# Reading a minibinder interface, one mutant at a time

The surface this binder covers is a patch of oily side chains, contributed by helices and strands and bordered by loops and polar residues. It belongs to a 4-vinyl reductase (4VR) domain-containing protein from Cyanophyceae. The binder, 67 residues long, lays its second helix across the patch.

Target sequence, possibly one domain of the full protein: MISVADLIKENRVPSNFFDYNAYVKGDLEIGLLENRRGDRLIAVPDTLISSLYAGLAKETGQASRLVLFNCGKWWGKNFYTRFTESLEEYYSQSLAEMDMITFIQSLKECWLTHGWGKFEFDPQYQAQGFILVKTYNSPYVRAIAGNTLPTGYLESGILTSFFTRLTGRELLAVQTTCESLGASCNTYIIGLSERLQIVDSFLAEGLTHETILQRVLK

Starting binder: MSEEEKEKLRKIVKELRSLKEKGINMKKIMPLDFMLVILNANYALTEDEEYRELLKEAIELIEELLQ

In silico complex, binder last:
């Protein structure tokens, strides 16, 4: 049997569970889209997302930020379960034995194939107890007139609960750059929540990603 | 740090020592990489010197196992 590790080493992961050409199956007779495990999918234009953001803002005002973050956390728990079950079934391998390359490449392909943009994982601050995630072309990030703060609340909530479940520790993903503010990508600093709760104050002061990062690394 | 948290970490260190003594060499696996993130975070946060020393030993043992 050819192991997934051998495939990655030789060919970089030419195919995985989320392979664009094999992931979605449709049934035109009844209007169903499903993934390879039979999980229901839906295809929606990103304007549905922006309309939900606008509706929440209208109904809850400033609280919409927390609502979106919490919605992201709720769904992120489900996403974690589905994602990890899919990997274990497809690779016939316990998550506890899965190598880092397979895990990260699966996340990258998952984002791409679902149309969630691009996902990059950056482990350079592991020795300081942090992970960086960068996303590009995110459908969850919206420009808001007059706004000076990142708007990736839903994505932040997803990453928060995903990595909390993955590590078994209370983490927080805080966004420090945002495409809606003109940045080239959305950057999330992820780590223990007690180290990162201050970051919102730094953002409100107008501090940059680099400065914020240096302060939390101390 | 609570005595309960220190005892959990002592058990983890004991398990890691056992793996090292058996000469087990693991590939760079995902769960240990993320455990390092958490241990390094706690190492940076704690003011409890006994807990910090336990964390340091756990970190070093995992780094050796991941070689």
């Amino acid at each position: 049997m050819i192991s997934v590790a051998d495939l990655i080493k030789e060919n970089r992961v030419p195919s995985n569970f989320f392979d664009y050409n094999a992931y979605v199956k449709g049934d035109l007779e009844i209007g169903l889209l499903e993934n390879r495990r039979g999980d229901r999918l839906i295809a929606v234009p990103d304007t549905l997302i922006s309309s939900l953001y606008a509706g929440l803002a209208k109904e809850t005002g400033q609280a919409s930020r927390l609502v979106l973050f919490n919605c992201g956390k709720w769904w992120g728990k489900n996403f974690y379960t589905r994602f990890t079950e899919s990997l274990e079934e497809y690779y016939s391998q316990s998550l506890a034995e899965m190598d880092m390359i397979t895990f990260i490449q699966s996340l990258k392909e998952c984002w791409l194939t679902h149309g969630w943009g691009k996902f990059e994982f950056d482990p350079q601050y592991q020795a300081q107890g942090f992970i960086l995630v960068k996303t590009y072309n995110s459908p969850y990030v919206r420009a808001i007139a007059g706004n000076t703060l990142p708007t990736g609340y839903l994505e932040s909530g997803i990453l928060t609960s995903f990595f909390t479940r993955l590590t078994g520790r209370e983490l927080l993903a805080v966004q420090t750059t945002c495409e809606s503010l003109g940045a080239s990508c959305n950057t999330y600093i992820i780590g223990l929540s007690e180290r990162l709760q201050i970051v919102d104050s730094f953002l409100a002061e107008g501090l940059t990603h680099e400065t914020i990062l240096q302060r939390v690394l101390k | 740090m609570s005595e309960e948290e220190k005892e959990k970490l002592r058990k983890i260190v004991k398990e890691l020592r056992s793996l090292k003594e058996k000469g087990i060499n693991m590939k760079k696996i995902m769960p240990l990489d993320f455990m390092l993130v958490i241990l390094n975070a706690n190492y940076a946060l704690t003011e409890d010197e006994e807990y910090r020393e336990l964390l340091k030993e756990a970190i070093e043992l995992i780094e050796e196992l991941l070689q």

Every structure and verdict here comes from computation, and none from measurement. Each mutant is built on the template, the best design so far, and compared with it. Substitutions always refer to the binder.

## 1. F34R and N40L

The binder's Phe34 sits among target residues including Met100, Phe103, Phe121 and Phe163, while its Asn40 hydrogen-bonds to the target backbone at Gln126. What do F34R and N40L do?

Prediction: The pair is very harmful, and no reliable binding pose emerges. Burying a charge among oily residues is a likely cost, as is losing the hydrogen bond, but the two cannot be separated.

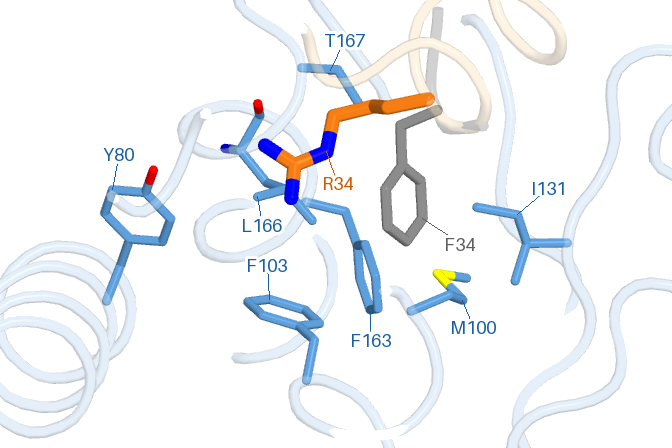
F34R laid onto the earlier pose, with the old side chain gray, the new one orange, and target residues including Met100, Phe103 and Phe163 blue. Dashes in these pictures mark polar contacts in a single prediction; the text follows the consensus of the predictions, so the two can differ.

## 2. I29N and M30P

Binder Ile29 grazes the target from Ala96 to Asp99. Its neighbor Met30 rests against target Leu95, Met100, Phe103 and Leu166 and makes a backbone hydrogen bond with Met98. How do I29N and M30P fare?

Prediction: Together they are harmful, leaving the binder's placement uncertain. Proline is a plausible cause, since it lacks both a backbone NH and methionine's reach.

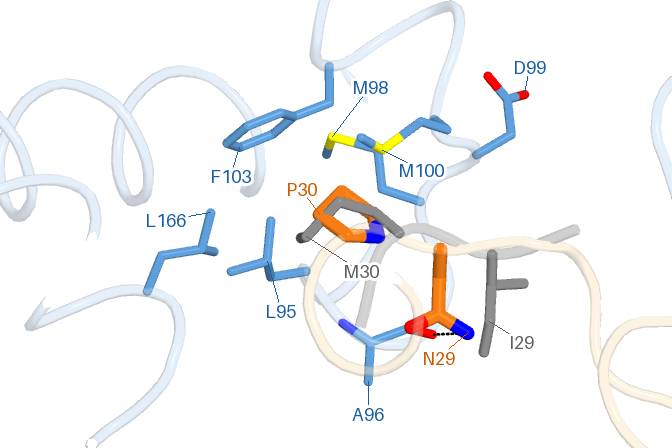
M30P and I29N near target Leu95, Ala96, Met98 and Met100.

## 3. N42D

Binder Asn42 only brushes the target's Arg169 and Leu192. What follows when N42D gives it a negative charge?

Prediction: This substitution is helpful, and the mutant becomes the template. Asp42 forms a salt bridge with target Arg169. Aspartate is nearly the same shape as asparagine, so charge pairing probably explains the gain, which comes despite binder Phe34 losing contact with target Thr167.

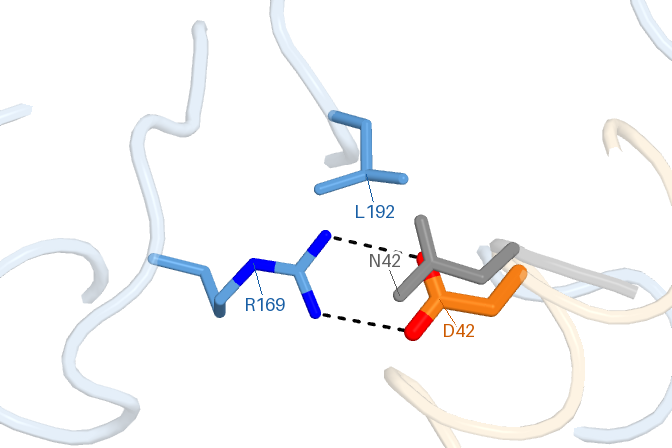
N42D beside target Arg169 and Leu192.

## 4. M30S and L45D

At one end of the binding helix, Met30 meets the target's oily cluster around Phe103. At the other, binder Leu45 lies against target Glu194 and Arg195. What is the effect of M30S with L45D?

Prediction: The mutant comes out as very harmful, with no dependable pose. Serine probably leaves a gap, and aspartate may be repelled by target Glu194.

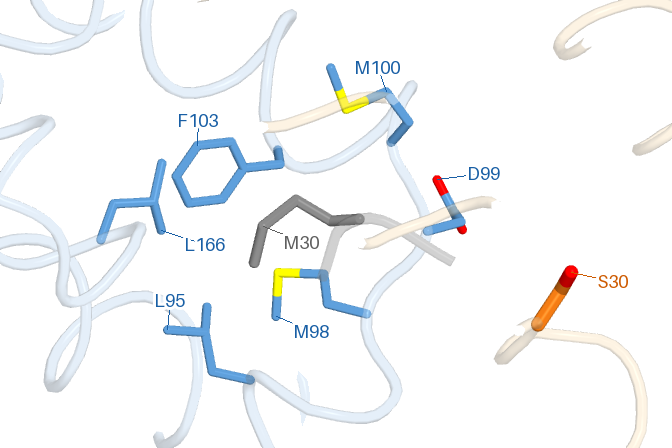
M30S overlaid on the earlier pose, with target Leu95, Met100, Phe103 and Leu166.

## 5. I38S and E63F

Binder Ile38 leans on target Thr167 and Arg169, while Glu63, on the binder's third helix, scarcely reaches target Met1. How does the design respond to I38S and E63F?

Prediction: The combination is strongly harmful, and the complex cannot be modelled with confidence. Lost packing at position 38 seems the likelier reason, given how peripheral Glu63 is.

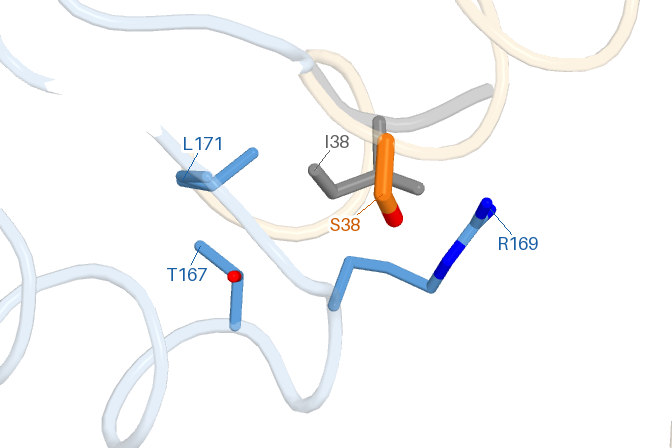
I38S with target Thr167, Arg169 and Leu171.

## 6. D33S and I38Q

The binder's Asp33 touches target Met100, and its Ile38 meets target Thr167 and Arg169. What happens with D33S and I38Q?

Prediction: These changes are very harmful, and no convincing pose results. Glutamine's polar tip may be a poor substitute for isoleucine's hydrocarbon, though shortening residue 33 could also contribute.

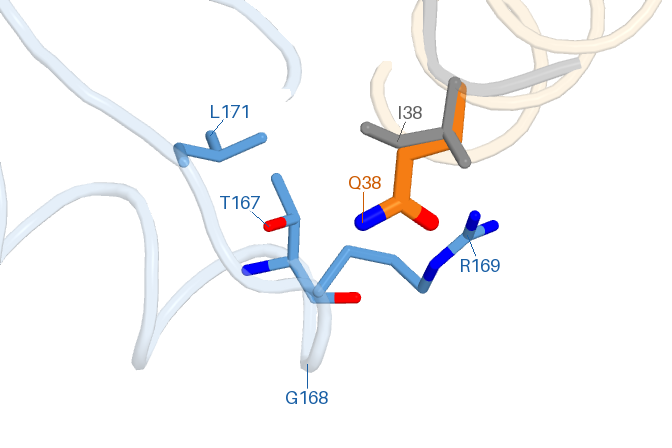
I38Q placed on the earlier pose, near target Thr167, Arg169 and Leu171.

## 7. L36Y and A41G

Binder Leu36 contacts target Gln126, and binder Ala41 sits against target Gly129 and Leu192. L36Y enlarges one side chain and A41G removes the other. Where does that leave the design?

Prediction: The pair is very helpful, and both substitutions enter the template. Tyr36 covers target Gln126 and Ala127, while Gly41 makes only glancing contact. Binder Ile38 gains target Leu171, and binder Phe34 trades target Ile131 for Thr167. The ring may add useful surface, and glycine may let the helix settle closer, but neither can be credited alone.

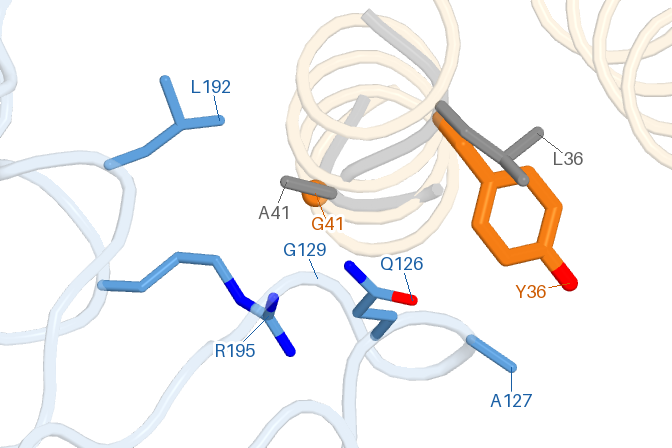
A41G and L36Y with target Gln126, Ala127, Gly129 and Leu192.

## 8. N40D

Binder Asn40 hydrogen-bonds to the backbone of target Gln126 and touches Ala127 next to it. Does swapping amide for acid, N40D, matter here?

Prediction: This small change is very harmful, leaving no trustworthy pose. Asparagine can donate a hydrogen bond to a backbone carbonyl, which neither aspartate nor the earlier leucine can do with its side chain. That donor is probably what the site needs.

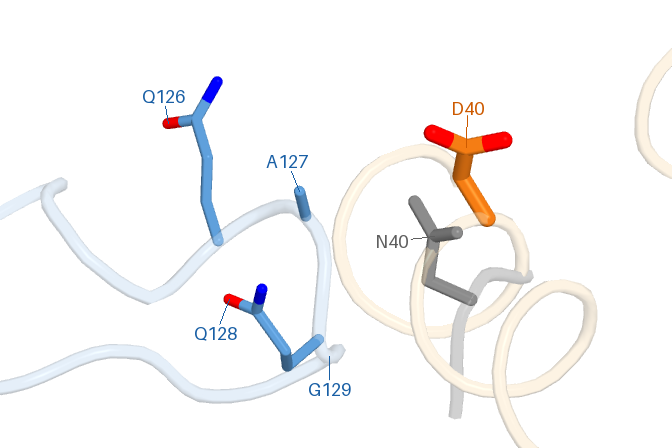
N40D beside target Gln126, Ala127, Gln128 and Gly129.

## 9. M30F and I38K

Binder Met30 nestles among target Leu95, Met100, Phe103 and Leu166, and binder Ile38 now touches target Thr167, Arg169 and Leu171. What comes of M30F with I38K?

Prediction: The result is strongly harmful, with the binding geometry unresolved. A rigid ring may not fit where flexible methionine does, and lysine brings positive charge toward target Arg169. Either could be responsible.

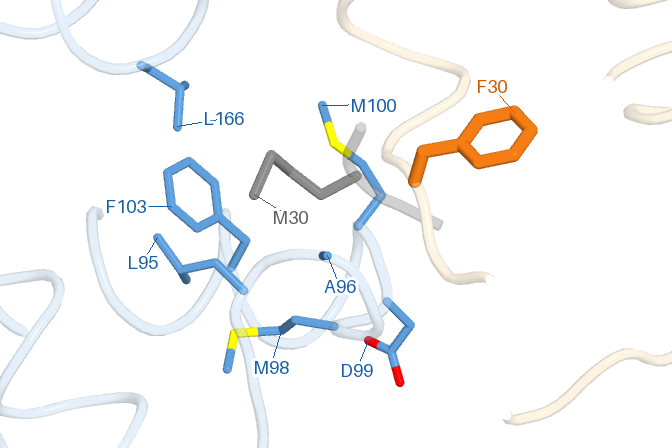
M30F superimposed on the earlier pose, among target Leu95, Met100, Phe103 and Leu166.

## 10. M30S

Binder Met30 provides both oily packing and a backbone hydrogen bond with target Met98. What does M30S do alone?

Prediction: It is very harmful by itself. Ser30 keeps only a faint contact with target Leu95. The bond to target Met98 disappears, as does a backbone bond between binder Lys28 and target Met100. Methionine therefore seems to hold the nearby backbone in place, and its loss could be enough to explain mutant 4.

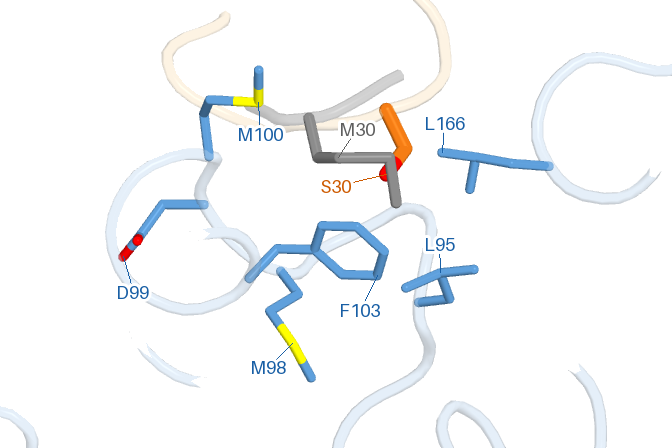
M30S with target Leu95, Met98, Met100 and Phe103.

## 11. K28N and I38M

Lys28, in a binder loop, bonds backbone to backbone with target Met100. Binder Ile38 rests on target Thr167, Arg169 and Leu171. How do K28N and I38M compare with the template?

Prediction: The pair is harmless, ranking about level, so the template stays. Asn28 keeps the backbone bond, Met38 keeps the same partners, and binder Phe34 regains target Ile131. Position 38 appears to accept another medium-sized hydrophobic side chain.

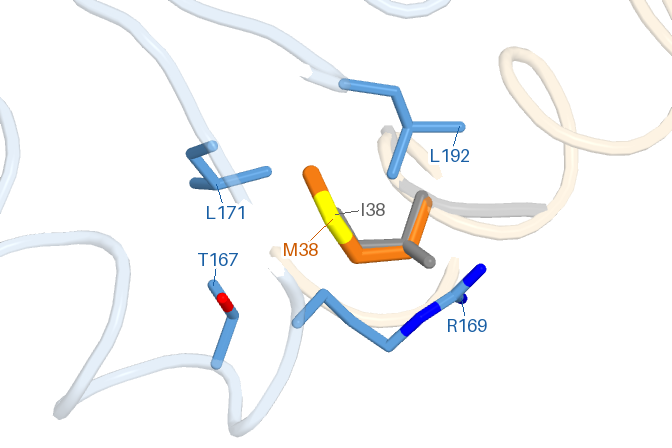
I38M against target Thr167, Arg169, Leu171 and Leu192.

## 12. D42G and L45I

Binder Asp42 pairs with target Arg169, and binder Leu45 touches target Leu192, Glu194 and Arg195. What do D42G and L45I change?

Prediction: This mutant is harmful. The salt bridge is gone, Ile45 no longer reaches target Leu192, and binder Phe34 exchanges target Thr167 for Ile131. Mutant 3 points to the missing charge pair as a likely cause, although the packing changes may share the blame.

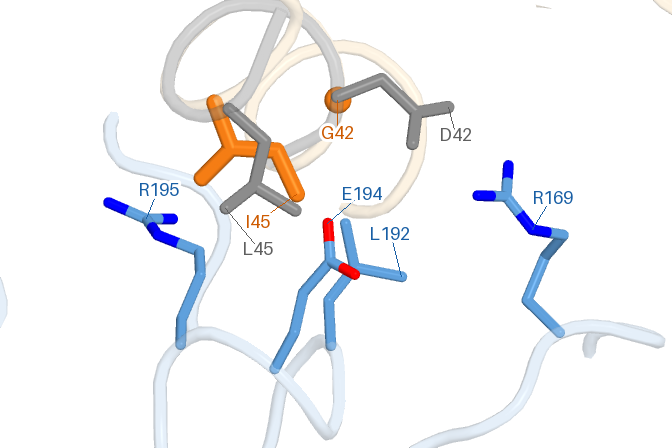
L45I and D42G near target Arg169, Leu192, Glu194 and Arg195.

## 13. I29N

Binder Ile29 skims the target from Ala96 to Met100. How does I29N behave without the accompanying proline?

Prediction: Alone it is helpful, and it joins the template. Asn29 hydrogen-bonds to the backbone of target Ala96. Binder Lys28 also picks up target Ile101, while binder Phe34 loses target Thr167. A directed polar bond seems to suit this edge better than a loose oily contact, which further implicates proline in mutant 2.

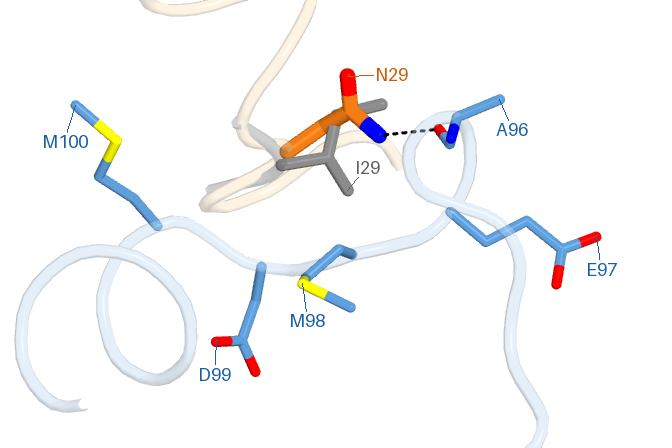
I29N alongside target Ala96 through Met100.

## 14. N29F

Binder Asn29 now bonds to the target backbone at Ala96. What if N29F puts an aromatic ring there?

Prediction: The swap is harmful. Phe29 lies against target Ala96 and Glu97 but cannot make the hydrogen bond. Binder Phe34 regains target Thr167, yet binder Lys28 loses target Ile101, and binder Asp33 loses a hydrogen bond to target Gln126. The added packing apparently fails to repay these losses.

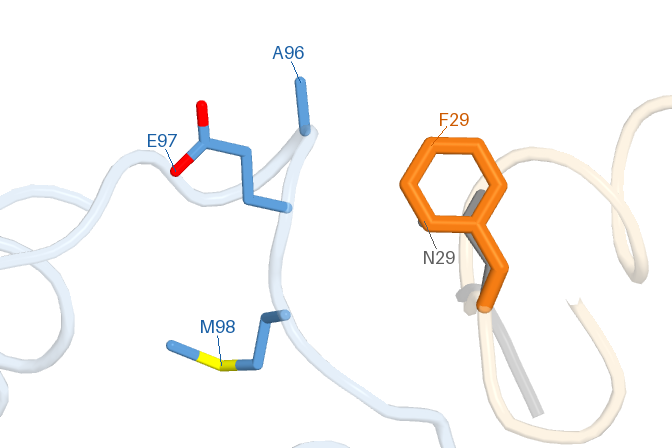
N29F with target Ala96, Glu97 and Met98.

## 15. I38W and G41L

Binder Ile38 contacts target Thr167, Arg169 and Leu171, while binder Gly41 lightly touches target Gly129, Leu192 and Arg195. How does the interface take the larger side chains of I38W and G41L?

Prediction: They are very harmful together, and no credible pose is found. Crowding is the probable reason, as either side chain could prop the helix away from the target.

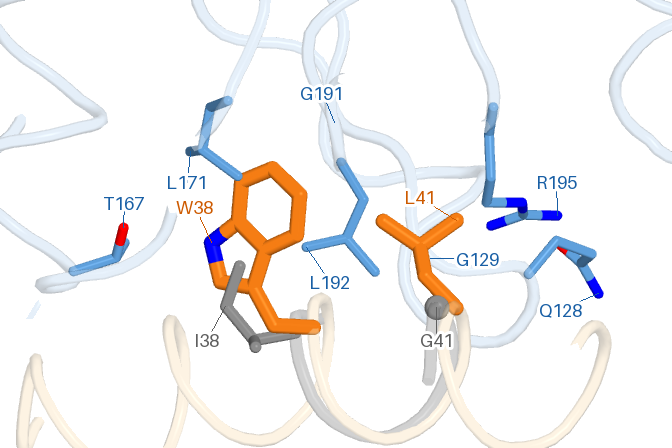
I38W and G41L laid onto the earlier pose, with target Gly129, Thr167, Leu171 and Leu192.

## 16. D42R and L45W

Binder Asp42 holds its salt bridge to target Arg169, and binder Leu45 lies by target Leu192, Glu194 and Arg195. What is the verdict on D42R with L45W?

Prediction: The effect is strongly harmful, and the binder's position becomes uncertain. Arginine probably turns attraction to target Arg169 into repulsion, and tryptophan may be too bulky for its site.

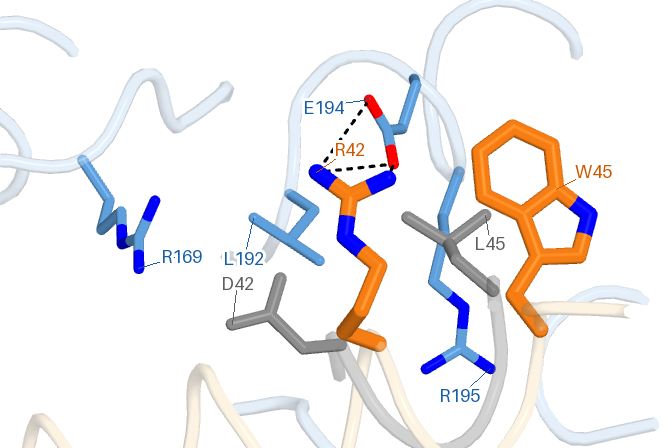
L45W and D42R beside target Arg169, Leu192, Glu194 and Arg195.

## 17. K28N and D33F

Binder Lys28 bonds to the target backbone at Met100 and touches the adjacent Ile101. Binder Asp33 contacts target Met100 and hydrogen-bonds to target Gln126. What do K28N and D33F bring?

Prediction: The pair is helpful, and both are carried forward. Phe33 gives up the hydrogen bond but spreads across target Val4, Met100, Phe121, Pro123, Gln126 and Ile131, while Asn28 keeps the backbone bond. Binder Met30 adds target Asp99, and binder Phe34 trades target Phe103 for Thr167. The new ring in largely oily surroundings is the likelier source of the gain, since K28N was part of a harmless pair earlier, but no mutant isolates it.

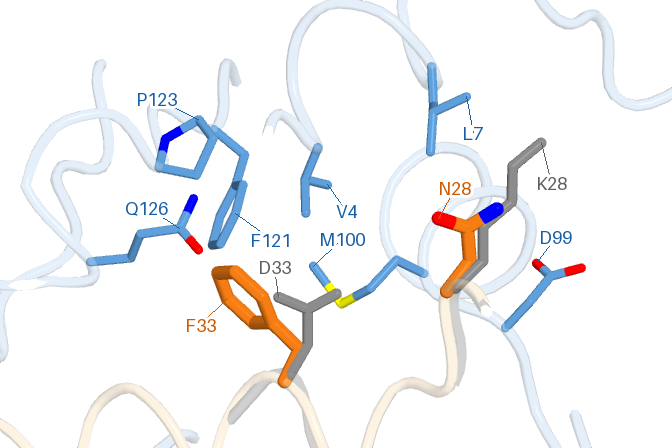
D33F and K28N with target Val4, Met100, Phe121, Pro123 and Gln126.

## What this target wants from a binder

Mutant 17 is the best design overall. It carries K28N, I29N, D33F, L36Y, A41G and N42D, ranks far above the start, and has a confidently predicted interface.

Its sequence: MSEEEKEKLRKIVKELRSLKEKGINMKNNMPLFFMYVILNGDYALTEDEEYRELLKEAIELIEELLQ

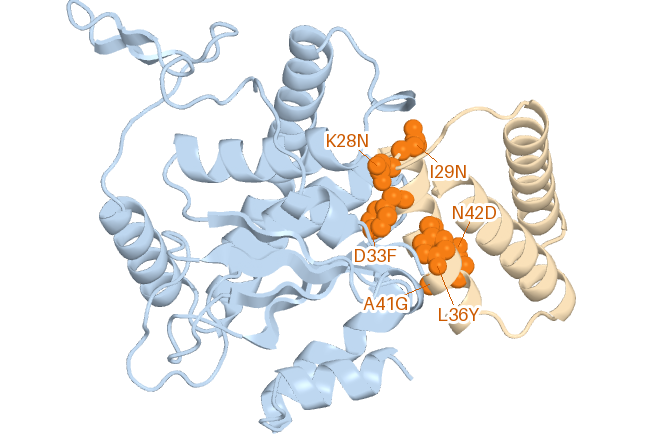
The whole complex, with the target pale blue, the binder pale orange, and side chains that differ from the start as orange spheres.

The predictions favor a hydrophobic center on the binder's second helix. Methionine at 30 fits the target cluster around Leu95, Phe103 and Leu166, and phenylalanines at 33 and 34 cover target Met100 and Phe121. Binder Val37, never varied, rests on target Gly129 through Ile131. Position 38 does best with a medium hydrophobic residue such as isoleucine or methionine. Tyrosine at 36 and glycine at 41 are favored as a pair, and no mutant replacing leucine at 45 comes out ahead.

Around that center, the models favor precisely matched polar groups: asparagines at 29 and 40 for the target backbone at Ala96 and Gln126, and aspartate at 42 for target Arg169. Backbone bonds from binder residues 28 and 30 to target Met100 and Met98 complete the edge.

The clearest things to avoid, each predicted from a single substitution, are serine at 30, aspartate at 40 and an oily residue in place of asparagine at 29. Paired substitutions also argue, less directly, against proline at 30, buried charge at 34, polar residues at 38, bulk at 38 and 41, and removing or reversing the charge at 42.